# Designing a minibinder against a bacterial (2Fe-2S)-binding protein

How does a small helical protein grip a surface that mixes opposite charges with nonpolar groups? Charged side chains give up water when buried and need partners in return, while nonpolar ones need a close fit. Our target, a bacterial (2Fe-2S)-binding protein, poses both problems, with arginines, cysteines, a methionine and a tryptophan in loops near an acidic helix.

The target sequence: MRTYTVEVEGFEPFAIDEGAKLALAIERAGIDISHRCGGNARCTTCRVAFLSKEPPMGAKEHDCLEEDGVLGEFRLSCQIRADRDMRVRVLMRASEQGWDPGVELEP

The starting binder, 65 residues long: GPGYVTLAEVEAMLRAILERYRGRATEFDVRFIMRDHIRQLPFISKEMRKEAFRLRRRMLREEFQ

Co-folded model of the target and the binder:
């Protein structure tokens, strides 16, 4: 199984399997990324800023960001399946927001 | 054909959601609940859908700021 490296700024790098959901991998690495809607591109709380080259954006993610008027400002980690090494900053940690991370993420 | 959704109808729907969840949900929870309701509206033009999301943004600013 092919793997890539994810580095979340301020945290130790971790491995992610090819095709795995970025938001879930970040959570499993012990980082309390928000996902209030459960990873369905509805809430925009799984925000990451890319510090490395961004992967392509799918239609579901694009439409959600466009509806909120924030297209180009950040990415939705719940809509990103690993296809490369990635370095990102998590923009909405549940502990910093003062809320529960949200509905359980699905693989 | 069937009547198209008006902005007044959208506003009434969004205000009902705000009233239901006020003090019970985060801004981002209300944001995605409203998104689902806008997306499920029948007979909405592309332009009216854009206006609905702009109205939502304005209403959330007023409520949570």

Nothing here is measured in a lab: both structures and outcomes are computed predictions. Each design is made from, and compared with, the best one so far, called the parent. All mutations are in the binder.

## 1. F28L

Q: What does F28L do in the binder's second helix?

A: Predicted affinity falls. Binder F28 rests against target T45, M92 and W99, whereas leucine keeps M92 and W99 but loses T45. Binder R56 gains a hydrogen bond to the target's E67 backbone, yet the smaller side chain probably covers this patch less well than a ring. The parent stays.

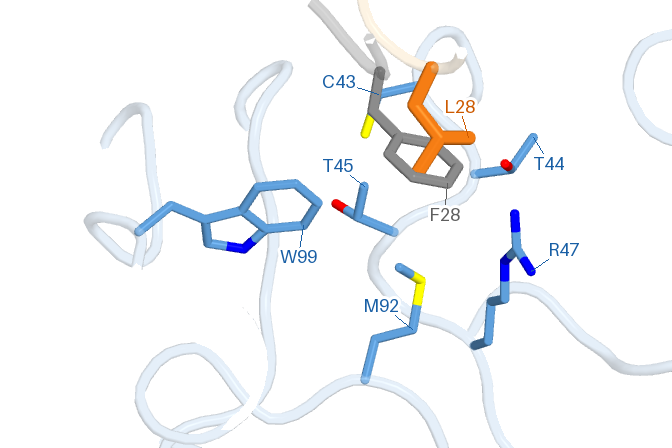
F28L near target T45, M92 and W99, with the old side chain in gray, the new one in orange and target residues in blue. Each close-up shows one of several predicted models, with close polar atoms joined by dashes; the text goes by what most predictions agree on, which may be fewer bonds.

## 2. F28Y

Q: And if the same position takes tyrosine, F28Y?

A: This design outperforms the parent in silico. Tyrosine retains an aromatic ring and meets the same target residues, T45, M92 and W99. Its hydroxyl makes no identified hydrogen bond, so the contacts leave the gain unexplained. F28Y is carried forward.

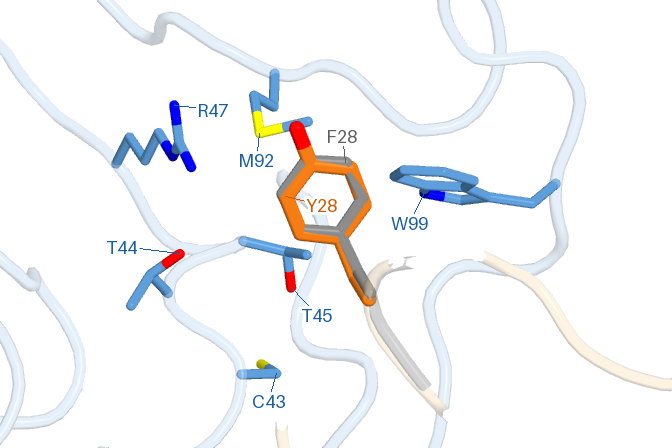
F28Y beside target T45, M92 and W99.

## 3. T26S/F53Y

Q: How does T26S/F53Y fare, changing a loop and the third helix?

A: It is expected to be a much weaker binder. Serine lacks threonine's methyl group but still touches target W99. Binder Y53 lies against target E67, as phenylalanine does, and adds a hydrogen bond to it, while binder R56 bonds to that residue's backbone. These contacts do not account for the loss, and neither mutation is kept.

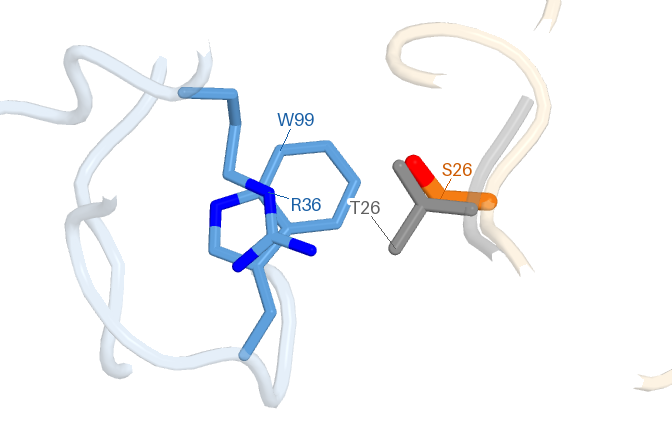
T26S with target R36 and W99.

## 4. D29E/F53G

Q: What follows from D29E/F53G?

A: Predicted affinity falls sharply, and the binder has no reliable placement. In the parent, binder D29 forms a salt bridge with target R36. Glutamate keeps the charge but lengthens the reach, while glycine removes the ring beside target E67 and may loosen the third helix. Either could be responsible.

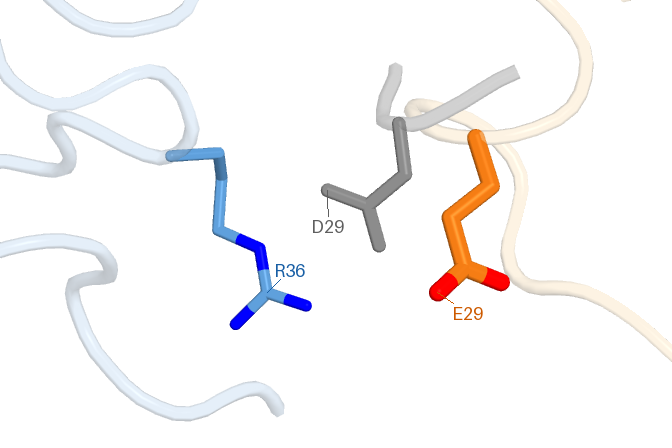
D29E with target R36.

## 5. D29F/F53Q

Q: What about D29F/F53Q at those same positions?

A: The design underperforms badly in silico, with no trustworthy bound arrangement. Phenylalanine cannot form the salt bridge to target R36, and glutamine puts a flexible polar group where a ring meets target E67. Both are plausible costs that this pair cannot separate.

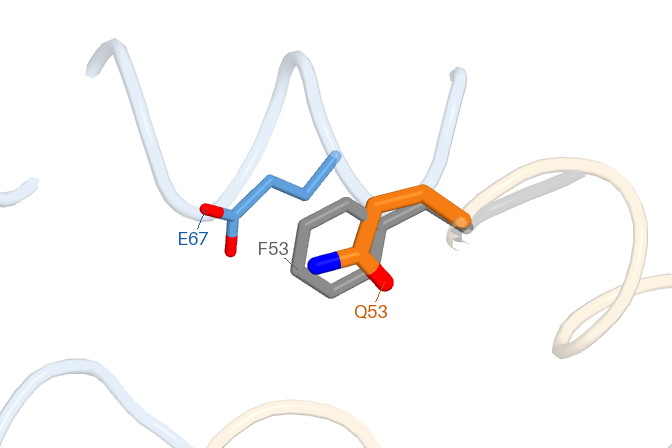
F53Q near target E67, with the variant laid onto the earlier design's pose.

## 6. F32H/F53Y

Q: Where does F32H/F53Y leave us?

A: We expect a far weaker binder, and its position on the target is uncertain. The parent's F32, in the second helix, nestles among target R36, C37, R42 and C43. Smaller, more polar histidine may suit the cysteines and the arginines' carbon chains poorly, but F53Y could also contribute.

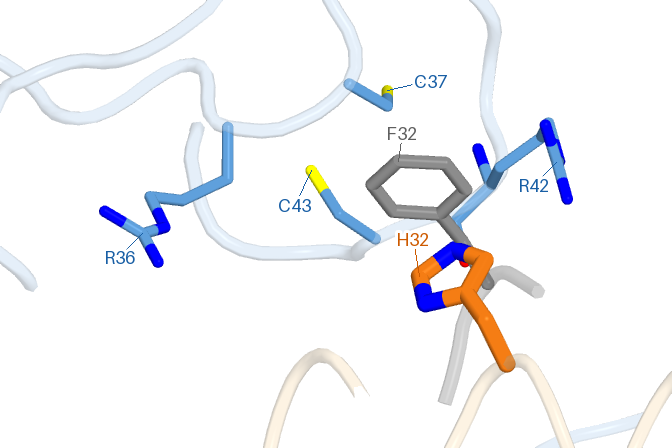
F32H among target R36, C37, R42 and C43.

## 7. F53Y

Q: What does F53Y do alone?

A: Predicted affinity falls. The ring still lies against target E67 and gains a hydrogen bond, which perhaps fails to repay the cost of taking water from the polar groups. The drop is smaller than in designs 3 and 6, suggesting that T26S and F32H each add harm in those pairs. The parent keeps F53.

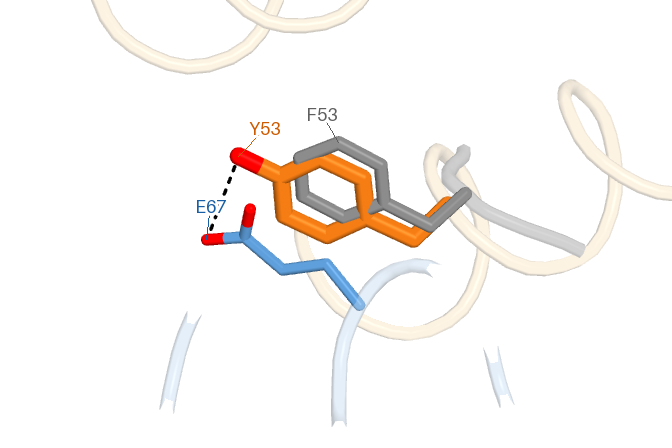
F53Y beside target E67.

## 8. T26I/R56M

Q: How does T26I/R56M, in the loop and third helix, compare?

A: It outperforms the parent in silico. Isoleucine keeps the contact with target W99 and also reaches target R36. Methionine gives up binder R56's salt bridge to target D68 and only grazes E67 and D68. Elsewhere, binder D36 settles against target R42, and binder R31 is no longer close to the like-charged target R47.

Better nonpolar coverage and less repulsion could both help, though neither mutation can claim the credit alone. Both join F28Y in the new parent.

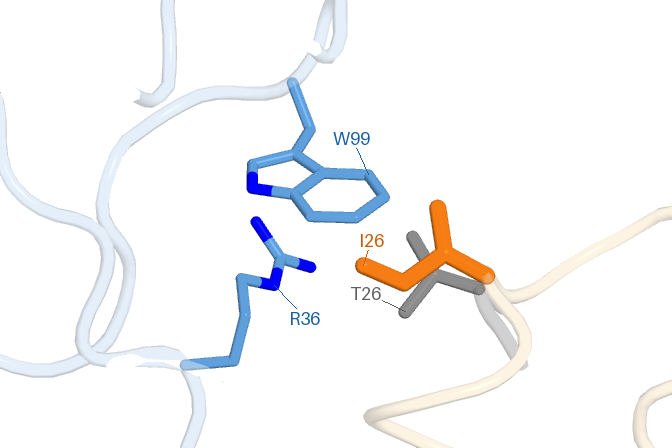
T26I with target R36 and W99.

## 9. R35D

Q: What happens when R35D reverses a charge in the second helix?

A: Predicted affinity drops steeply, and no dependable complex emerges. Binder R35 forms salt bridges with target E67 and D68, hydrogen-bonds to the R42 backbone, and lies along R42, C64 and E67. Aspartate is too short to copy this and probably repels the acidic pair.

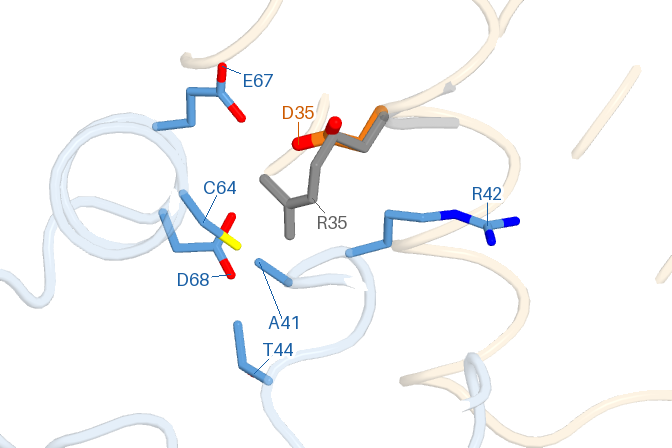
R35D near target R42, C64, E67 and D68, with the variant laid onto the earlier design's pose.

## 10. R35K/F53T

Q: What is the effect of R35K/F53T?

A: The design is expected to bind much more weakly. Lysine preserves the bond to the target's R42 backbone and the D68 salt bridge, but loses C64 and the E67 salt bridge. Threonine still touches target E67, while binder D36 fits less closely against target R42. Lysine's compact charged tip may bridge less well than arginine's broad one, but the two mutations are confounded.

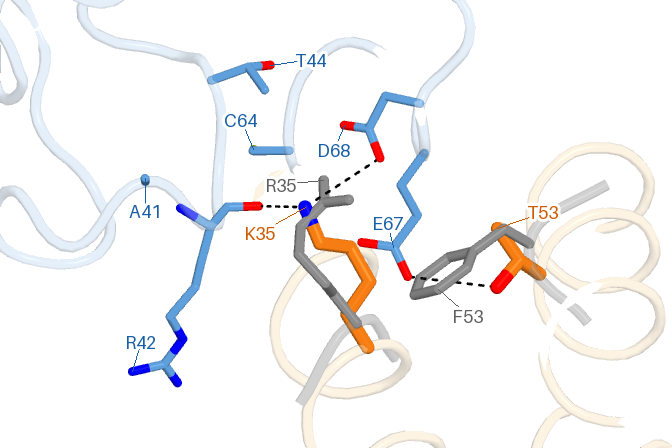
R35K/F53T with target R42, C64, E67 and D68.

## 11. R35M/D36Y

Q: And R35M/D36Y, at neighbors in the second helix?

A: This pair underperforms heavily in silico. Methionine touches only target R42, losing all of arginine's polar interactions. Tyrosine gives up binder D36's salt bridge to target R42 and finds no lasting partner. Binder R39 now sits near that same positive residue, so lost attraction and new repulsion may combine.

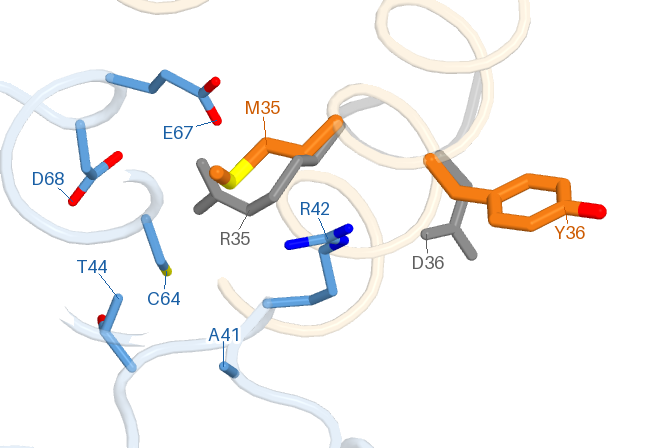
R35M/D36Y with target R42, C64, E67 and D68.

## 12. D36G/F53E

Q: What comes of D36G/F53E?

A: Predicted affinity falls a long way, leaving the binding mode unresolved. Glycine removes the binder's acidic partner for target R42, and glutamate brings a negative charge to the position facing target E67. Both look unfavorable, though their shares are unknown.

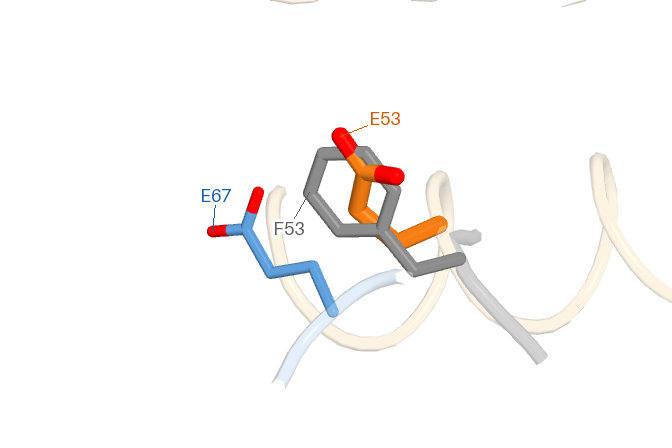
F53E with target E67.

## 13. D36E/R57Q

Q: How does the binder respond to D36E/R57Q?

A: It is expected to be far weaker. Binder E36 keeps the salt bridge to target R42 but loses aspartate's snug fit. In the third helix, Q57 retains arginine's contacts with target D68, G69 and the E67 backbone, and adds a bond to the E66 backbone.

Binder Y28 and R31 also gain backbone hydrogen bonds, but binder I26, F32 and R35 lose touch with target R36, C37 and C64, respectively. The pair seems to trade close fit for hydrogen bonds, at a net cost.

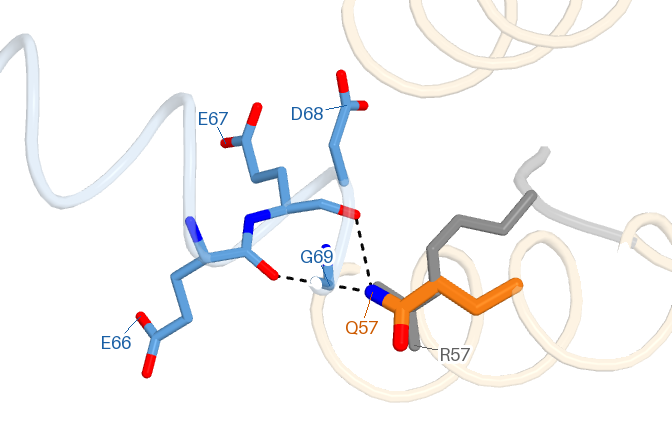
R57Q with target E66, E67, D68 and G69.

## 14. F53T

Q: What does F53T do by itself?

A: It underperforms by a wide margin in silico. Threonine still touches target E67, but binder R35 loses target C64 and binder R57 loses its bond to the E67 backbone. Binder Y28 reaches target C43, and binder R39 presses against the like-charged target R42. The ring may therefore help position the wider interface. Because F53T alone is so costly, design 10 cannot tell us what R35K does.

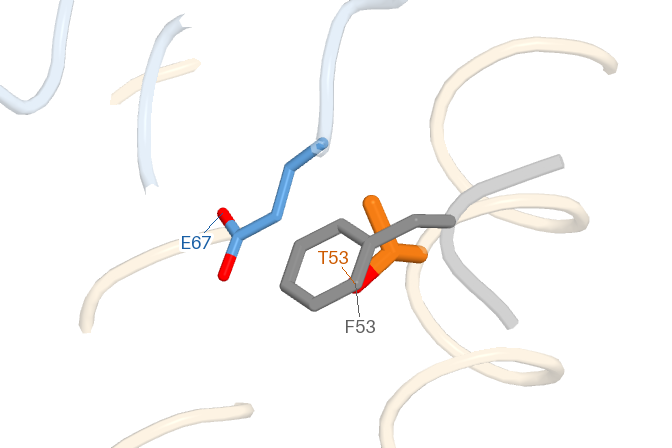
F53T beside target E67.

## 15. R57Y

Q: What if the third helix carries R57Y?

A: Predicted affinity falls. Binder R57 hydrogen-bonds to the target's E67 backbone and lies across D68 and G69, whereas tyrosine merely brushes D68. A flexible, positive side chain probably suits this acidic edge better than a rigid ring. R57 stays.

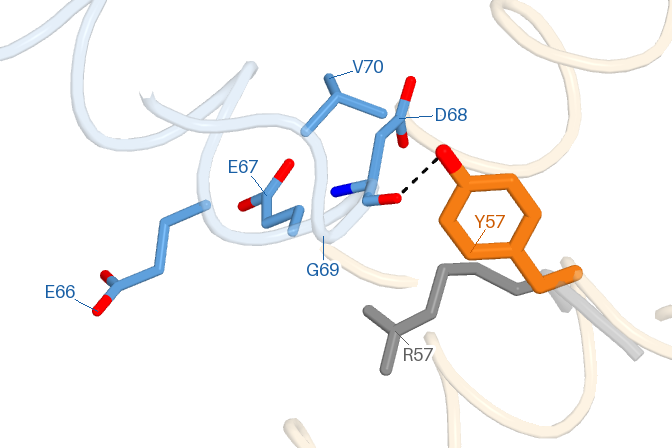
R57Y near target E67, D68 and G69.

## 16. Y28F

Q: What does Y28F do in the current parent?

A: Predicted affinity is essentially unchanged. Phenylalanine meets target T45, M92 and W99 and also touches R47. Tyrosine's advantage in design 2 does not show alongside I26 and M56, suggesting that the ring matters more than the hydroxyl. The parent retains Y28.

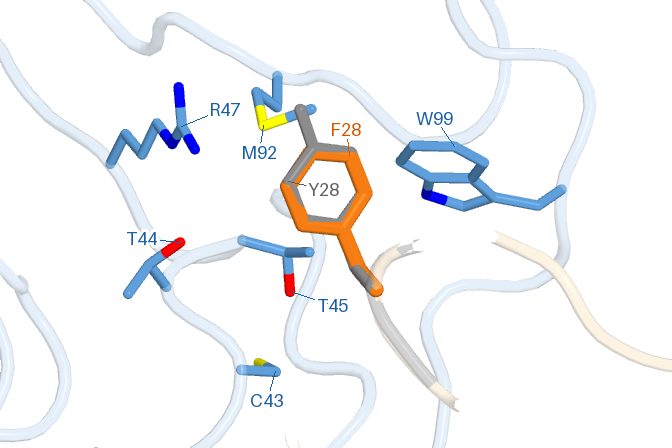
Y28F with target T45, R47, M92 and W99.

## 17. R49K

Q: How does R49K, in the third helix, compare?

A: It performs about as well as the parent in silico. Binder R49 forms a salt bridge with target E67, while lysine has no persistent contact. That bridge may be dispensable because binder R35 and R39 also pair with E67. R49K is not carried forward.

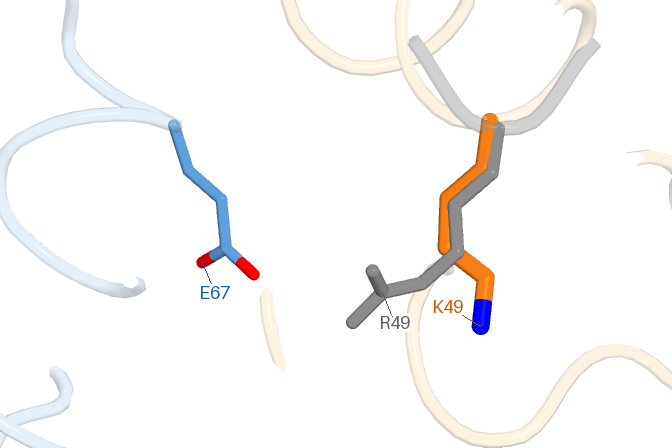
R49K with target E67.

## What this target wants from a binder

The best design overall is design 8, carrying T26I/F28Y/R56M. Its interface is confidently modelled, and it is expected to be a much stronger binder than the start.

Its sequence: GPGYVTLAEVEAMLRAILERYRGRAIEYDVRFIMRDHIRQLPFISKEMRKEAFRLMRRMLREEFQ

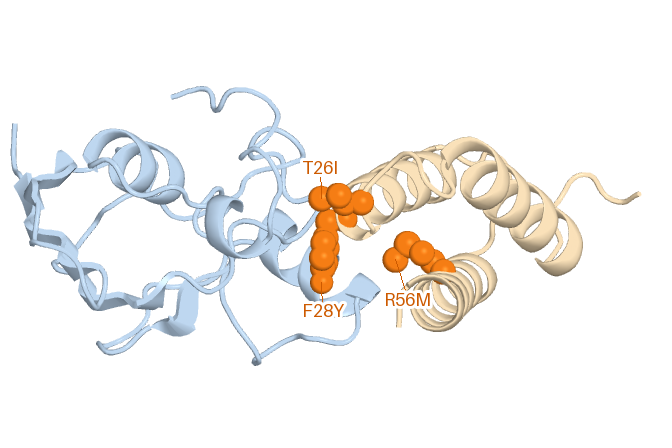
The final complex, with the target in pale blue, the binder in pale orange and side chains that differ from the start as orange spheres.

The predictions favor an aromatic ring at binder position 28, either tyrosine or phenylalanine, against target T45, M92 and W99. They favor nonpolar I26 beside target R36 and W99, although its benefit is seen only together with M56. Phenylalanine is preferred at binder position 53, against target E67, and probably at 32, by the target's C37 and C43.

Among the charges, the predictions favor binder R35 spanning target E67, D68 and the R42 backbone, and binder R57 along the acidic edge. Binder D29 and D36, facing target R36 and R42, look worth keeping, though they are changed only in paired mutations. The salt bridges from binder positions 49 and 56 appear expendable.

The predictions argue against leucine at binder position 28, aspartate at 35, tyrosine or threonine at 53, and tyrosine at 57. They also caution against judging a mutation by the hydrogen bonds it adds, since several designs gain them while predicted affinity falls.